Target, an HD domain-containing protein: MGQVTYKEIKNLEEVNEYIRQGNEMLGALGFTDHSTEHALIVATKAGKILQKLNYGKRDIELAKIAGYLHDLGNCINSTDYAHLGALLAKDILKECGMNYTEIALVMNAIGSHDEKTGCAVNPISAALILADKTDVQTCGGSAWNAV

Starting antibody Fv: VH: QVQLQQSDAELVKPGASVKISCKASGYTYTRYFMHWVKQKPEQGLEWIGYIVMYDGSTKYNEKFKGKATLTADKSSSTAYMQLNSLTSEDSAVYFCKMGATGYWGQGTTLTVSS VL: DIVMTQSQKFMSTSLGNRVSVTCKASQNVLEWLAWFQQKPGQSPKTLIYSGTDRFSGVPDRFTGSGSGTDFTLTINNVQSEDLAEYFCQQHNNYPLTFGGGTKLEIK

Predicted complex (target, then binder):
């Protein structure tokens, strides 16, 4: 009843507007597609990775949420988008009533997903890195080691 | 339980303006978009636009730019739609809707008659 | 603007039957498709959003399927209270656009 779900998050108009605006900005700069289609794909893949590894239903949900929100920061800045996206996600998830422990897990996953600066430290962040098809060499290790 | 309560039916003359209200209750999330939809008998549904309740920003269907003006009072959780320069083509039932796919108000019937 | 087409304007069925209402988008809308039910003299009610997700309080005999351009609302075990008009709406692009509706009669 009180748990924030992937279905709820992917249908927030504020979220989808930020994703669309970030996609338009990156398209104007010649970057790859970061549309809601990409967000759906990454969310689905992150969830499937944890499902195949027999993680619990709530962990799978949090991975889907992190996957959907992972490029949120592109509406602000394409250079530091992971860290800015993590803070924007915190703001949105807090407004939705997500508990602070789960918010921290989603923030960590989003903030750590950039292949140049991120480090996978838990199953949710590792699943996101793998789902986004980023280079998984972070902090001297593979994202697979964190799952 | 979420409820959207719209203002009463209006009977107005051509050339007038009208302001329809939509008050939300039973929902604590403040960043929702309030959408407005027009329904004429025998003509389907048309999306008019939305207003973001939190900051008052709007987006309009190009067809309704200049016809409709959306405003909001966040403190009372009430959205407003003003329709200007009314003609018989504006006679319809107007709905507010919380979110693109969310809860619907009961509708406000507007009749524009000489 | 994305044109939403419901090719069947009227459908008739019997209590307990299974019916399918179809909706076609003029371009890819991914999964961003909603279904609404409007009973005579009432406002619409949301049944399905995001293609397959049931809105709060909607019975599980209502099922949404499809993605991209072709979508289906399936009503299993049709009940007398399902007498209504059913509309699809895409919510991928602005302006939001609706299908023309399908009236379901129960005989």

Binder residues are marked HC (heavy chain) or LC (light chain) and numbered sequentially along each chain; unmarked residues belong to the target. All structures were computed, and the effect of each edit was inferred from predictions rather than measured.

The site was largely helical. In the starting model, HC faced an acidic patch formed by Glu13, Glu14, Asp91 and Glu95. LC met the basic Lys7, Lys10 and Arg20, the polar Asn11, and a surface comprising Thr36, Glu37, Leu40 and Tyr68. Each candidate was built from and compared with the reference, the best design up to that point.

## Candidate 1

LC L30Q with LC E31R was predicted to be strongly unfavorable for binding. In the reference, LC Leu30 rested against Glu37, while LC Glu31 formed a salt bridge with Lys10 and touched Leu40. The candidate could not be placed reliably. Reversing the charge beside Lys10 was a plausible cause, although neither edit was isolated.

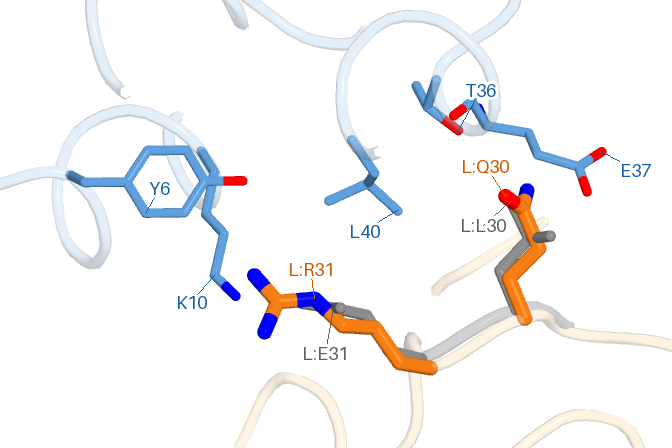
LC E31R and L30Q, overlaid on the reference pose, with old side chains gray, new ones orange, and target residues including Lys10, Glu37 and Leu40 blue. Throughout, dashed lines are the polar contacts of just the one model drawn; the description keeps to bonds found in a majority of the models.

## Candidate 2

The binder with HC R31N and LC S50E was predicted to underperform the reference by a wide margin. HC Arg31 had formed salt bridges with Glu14 and Asp91, and LC Ser50 a hydrogen bond with Asn11. No dependable complex emerged. Neutral asparagine cannot replace those ion pairs, but the larger, charged glutamate may also have fitted poorly.

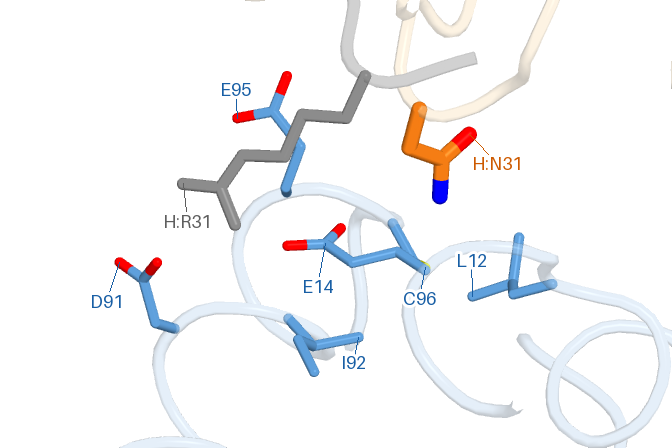
HC R31N near target Glu14, Asp91 and Glu95.

## Candidate 3

After HC R31F and HC G99E, the binder was expected to bind about as before, and the reference was kept. HC Phe31 gave up the salt bridges but lay against Glu14 and Glu95. HC Glu99 hydrogen-bonded to the Glu13 backbone while bringing like charges together, and LC Tyr94 gained a hydrogen bond to Glu13. Gains and losses may have cancelled.

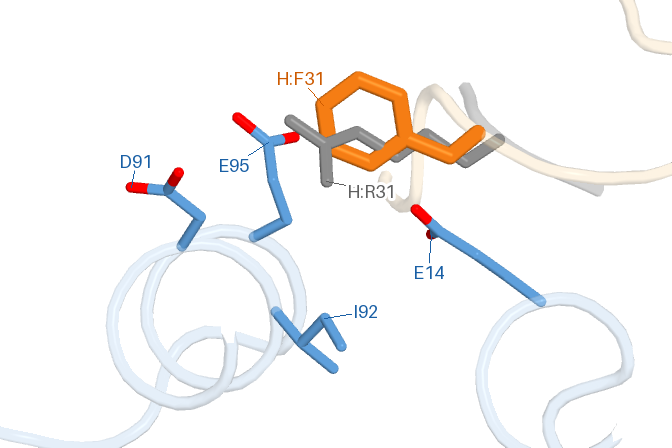
HC R31F near target Glu14, Asp91 and Glu95.

## Candidate 4

The LC L30F, Y49K and D53M variant showed greatly reduced predicted binding. Previously, LC Leu30 had touched Glu37, framework residue LC Tyr49 had covered Asn11, and LC Asp53 had paired with Lys7 and Lys10. The new pose was uncertain, but removing an acid and adding a base near these lysines probably spoiled the charge match.

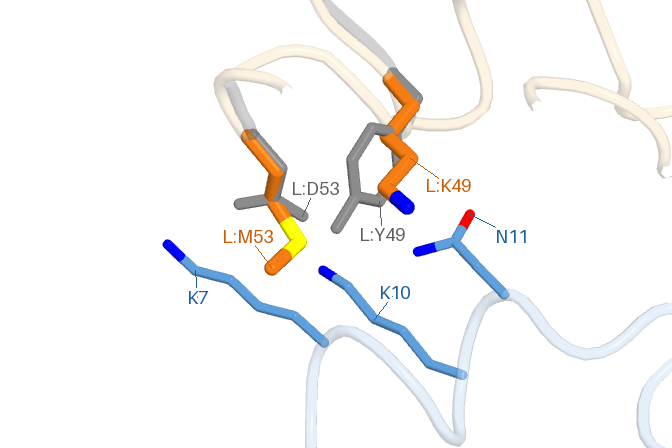
LC Y49K and D53M, overlaid on the reference pose, near target Lys7, Lys10 and Asn11.

## Candidate 5

HC T101N with LC H91Y amounted to a predicted gain for binding. HC Thr101 had made no consistent contact, and LC His91 had only grazed Asn11 and Arg20. Both new CDR3 residues hydrogen-bonded to Asn11, whose amide can both donate and accept such bonds. Their contributions were not separated, and both were carried forward in the new reference.

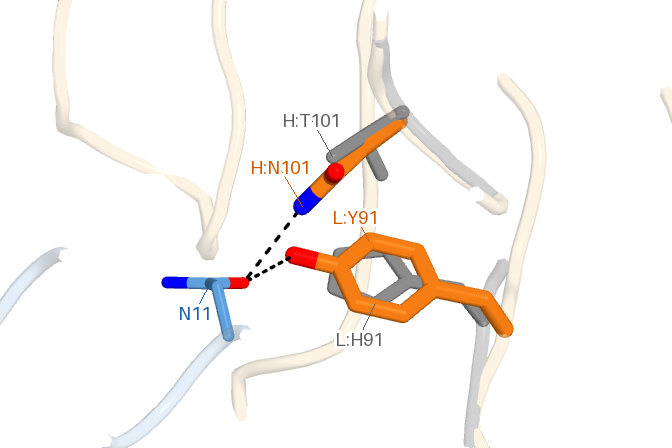
LC H91Y and HC T101N around target Asn11.

## Candidate 6

HC F33I with LC E31A was computed to be highly unfavorable for binding. The edits removed an aromatic ring lying against Glu13 and the carboxylate paired with Lys10, and no trustworthy pose remained. Either loss could have been responsible.

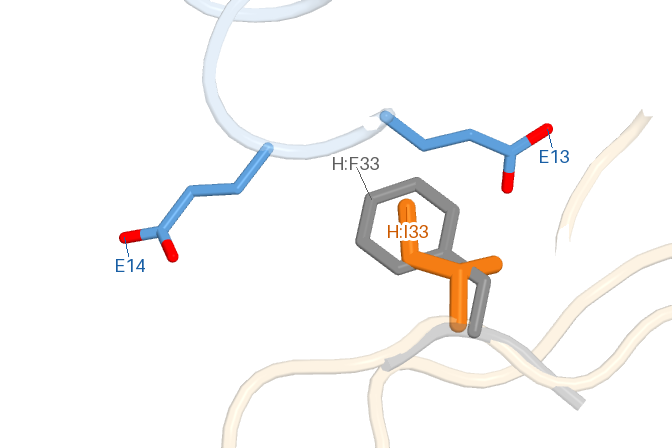
HC F33I near target Glu13 and Glu14.

## Candidate 7

The binder with LC W32F and S50K fell far short of the reference in predicted binding. LC Trp32 had spanned Lys10, Thr36, Leu40 and Tyr68 and hydrogen-bonded to Thr36. Phenylalanine is smaller and lacks the indole NH, while lysine in place of LC Ser50 might be repelled by Lys10. The model was too uncertain to distinguish these explanations.

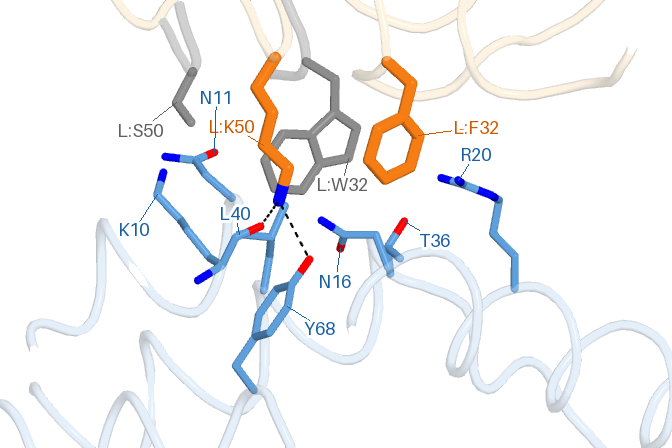
LC W32F and S50K near target Lys10, Asn11, Thr36, Leu40 and Tyr68.

## Candidate 8

After LC L30I and S50W, the binder was expected to bind much more loosely. LC Ile30 preserved contact with Glu37, whereas LC Trp50 exchanged serine's hydrogen bond to Asn11 for packing against Lys10 and Leu40. Its bulk apparently displaced its neighbors: LC Glu31 lost its salt bridge to Lys10, LC Trp32 its contact with Leu40, and LC Tyr91 its bond to Asn11.

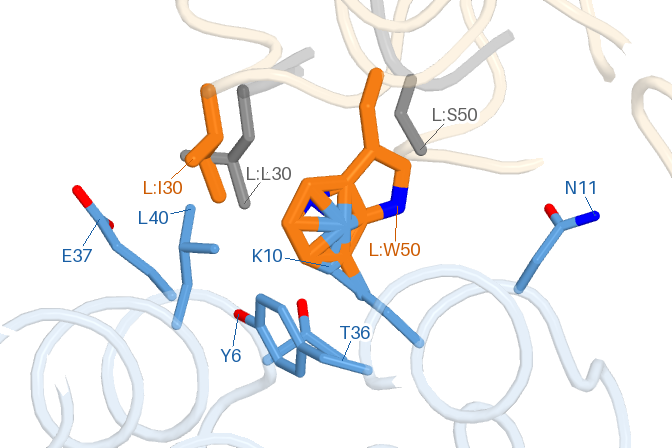
LC S50W and L30I near target Lys10, Asn11, Glu37 and Leu40.

## Candidate 9

The HC Y50K and LC L30H variant showed sharply reduced modelled binding. HC Tyr50 had only brushed Glu17, and LC Leu30 had lain against Glu37. With no reliable pose for the candidate, these modest contacts did not explain so large a drop.

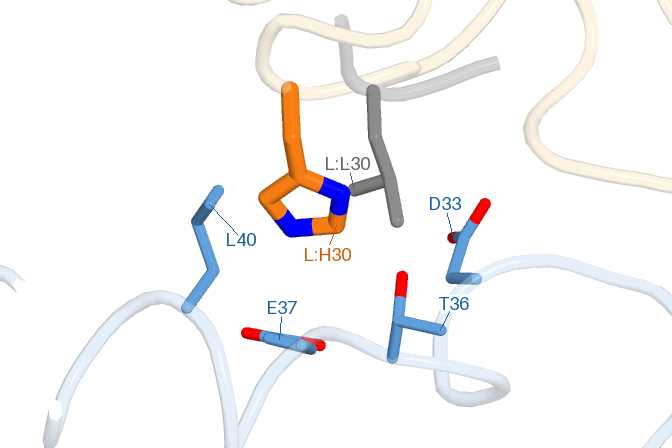
LC L30H near target Thr36, Glu37 and Leu40.

## Candidate 10

LC S50N with LC N92S represented a predicted loss for binding. LC Asn50 retained the hydrogen bond to Asn11, but LC Tyr91 lost its own, and LC Ser92 lacked the earlier backbone bond to Arg20. HC Tyr29 also left Cys96. A new contact between LC Leu30 and Leu40 apparently did not compensate.

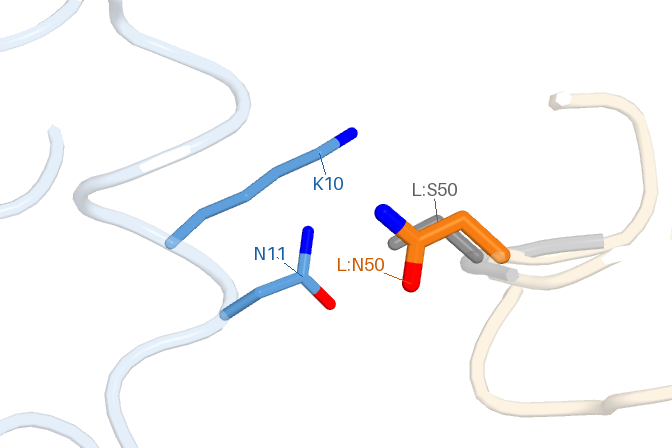
LC S50N near target Lys10 and Asn11.

## Candidate 11

HC Y29L, R31Y and Y50K together were predicted to be very unfavorable for binding. HC Tyr29 had sat against Leu12, Glu95 and Cys96 and hydrogen-bonded to Glu14, which a leucine side chain cannot do. The candidate had no well-defined pose. Because an aromatic replacement for HC Arg31 was tolerated in candidate 3, the lost salt bridges may not have been the whole cause.

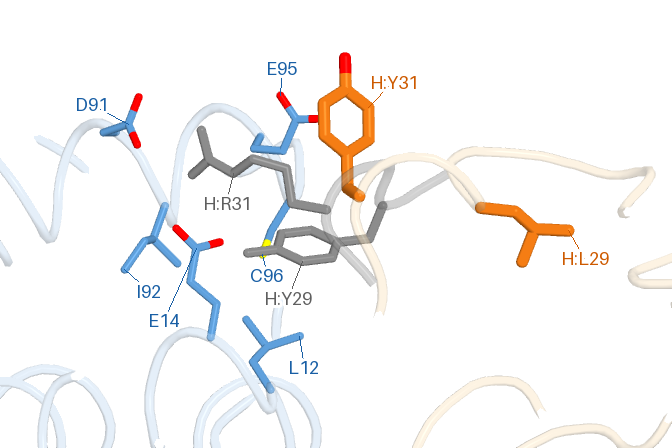
HC R31Y and Y29L, overlaid on the reference pose, near target Leu12, Glu14, Asp91 and Glu95.

## Candidate 12

The binder with HC G99P and LC Y94R roughly matched the reference in predicted binding and was not retained. HC Pro99 met Glu13 more fully than glycine had, but HC Ala100 lost its backbone hydrogen bond to that residue. LC Arg94, replacing a peripheral tyrosine, put positive charge near Arg20. The added packing may have offset these costs.

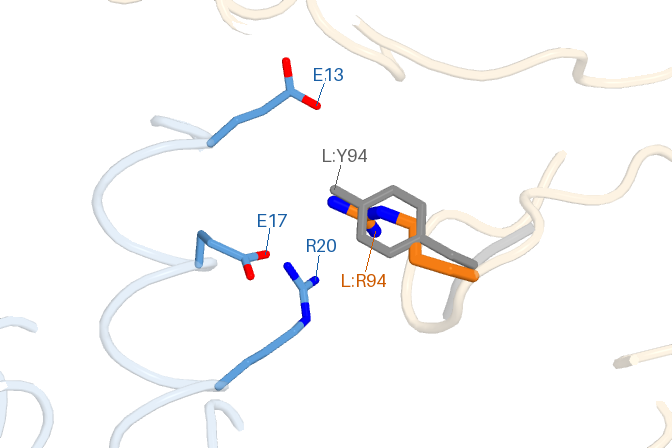
LC Y94R near target Glu13, Glu17 and Arg20.

## Candidate 13

After HC Y50R and G99N, predicted binding was essentially unchanged, and the reference stood. Glu17 gained a salt bridge from HC Arg50, packing from HC Phe33 and a hydrogen bond from LC Tyr94. HC Asn99 scarcely reached Glu13, and LC Tyr91 lost its bond to Asn11. That loss, or the cost of desolvating charged groups, may have absorbed the benefit.

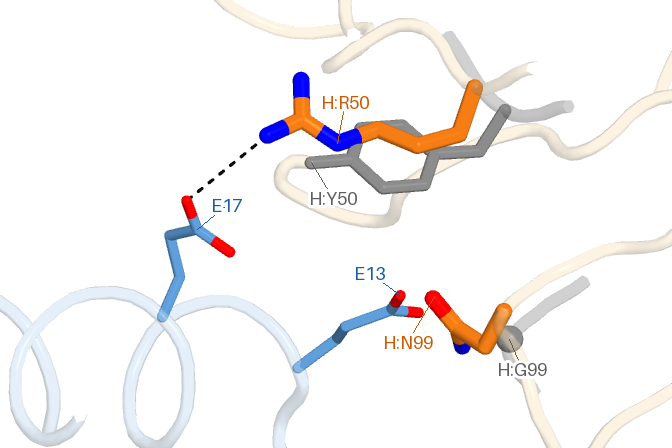
HC Y50R and G99N near target Glu13 and Glu17.

## Candidate 14

The HC T30K and G99K variant showed improved predicted binding and became the reference. HC Lys30 kept the backbone hydrogen bond to Glu95 but gave up threonine's side-chain bond, and HC Lys99 only skimmed Asn11 and Glu13. Direct contacts did not account for the gain; longer-range attraction to the acidic patch may have.

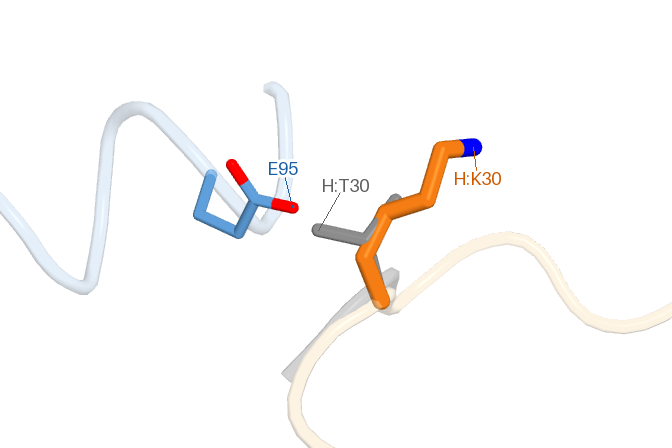
HC T30K near target Glu95.

## Candidate 15

HC Y32F with LC L30I and T52D registered as a computed gain for binding, and all were carried forward. LC Ile30 contacted Glu37 as leucine had, the other edited positions made no stable target contact before or after, and LC Tyr91 lost a backbone hydrogen bond to Arg20. The contacts left the improvement unexplained.

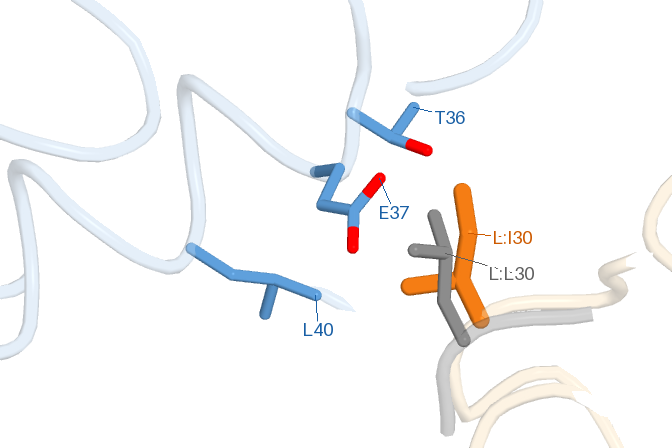
LC L30I near target Thr36, Glu37 and Leu40.

## Candidate 16

HC Y29M with LC D53E was predicted to be unfavorable for binding. HC Met29 still touched Glu95 and Cys96 but lost the Leu12 contact and the hydrogen bond to Glu14. LC Glu53 paired with Lys7 but no longer with Lys10, while LC Tyr49 gained contact with Lys7. Preserving hydrophobicity and charge was apparently insufficient without the original geometry.

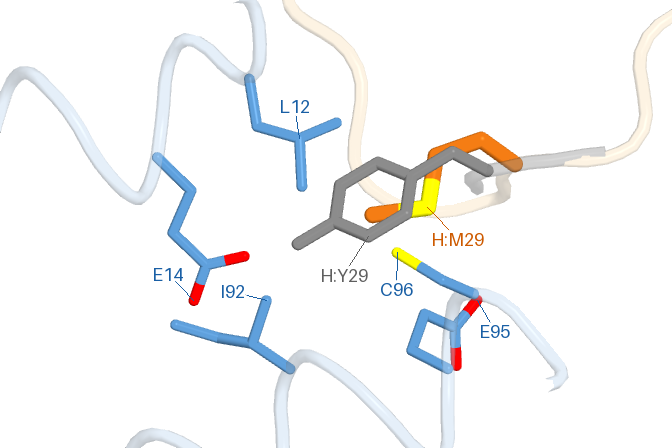
HC Y29M near target Leu12, Glu14, Glu95 and Cys96.

## Final design and target preferences

Candidate 15 was the best design, with predicted binding far better than at the start. It carried HC T30K, Y32F, G99K and T101N, together with LC L30I, T52D and H91Y.

Final sequence: VH: QVQLQQSDAELVKPGASVKISCKASGYTYKRFFMHWVKQKPEQGLEWIGYIVMYDGSTKYNEKFKGKATLTADKSSSTAYMQLNSLTSEDSAVYFCKMKANGYWGQGTTLTVSS VL: DIVMTQSQKFMSTSLGNRVSVTCKASQNVIEWLAWFQQKPGQSPKTLIYSGDDRFSGVPDRFTGSGSGTDFTLTINNVQSEDLAEYFCQQYNNYPLTFGGGTKLEIK

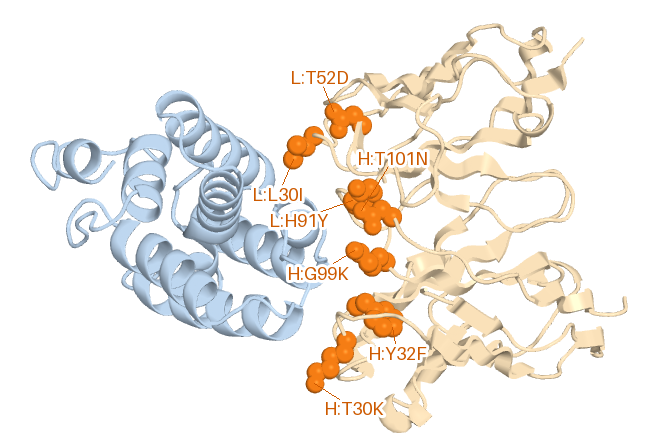
The final complex, with the target pale blue, the binder pale orange, and side chains that differ from the start as orange spheres.

The predictions favored a binder that complemented the site's charges. On the acidic side, this meant basic HC Lys30, HC Arg31 and HC Lys99, although the last two positions tolerated other chemistry in some combinations. HC Tyr29 supplied both a ring and a hydrogen bond to Glu14, while Glu13 was held by aromatic HC Phe33 and by hydrogen bonds from HC His35 and the HC Ala100 backbone.

On the basic side, the models favored acidic LC Glu31 and LC Asp53 opposite the target lysines, the broad ring of LC Trp32 over Thr36, Leu40 and Tyr68, and an aliphatic residue at LC position 30. Asn11 was best served by compact polar partners, LC Ser50 and HC Asn101, with LC Tyr49 alongside, and the LC Asn92 backbone engaged Arg20.

The predictions argued against bulky or charged residues at LC position 50, removal of the acids facing Lys7 and Lys10, and shrinking the contacting aromatics. Because every candidate combined edits, these preferences for individual positions remained inferences.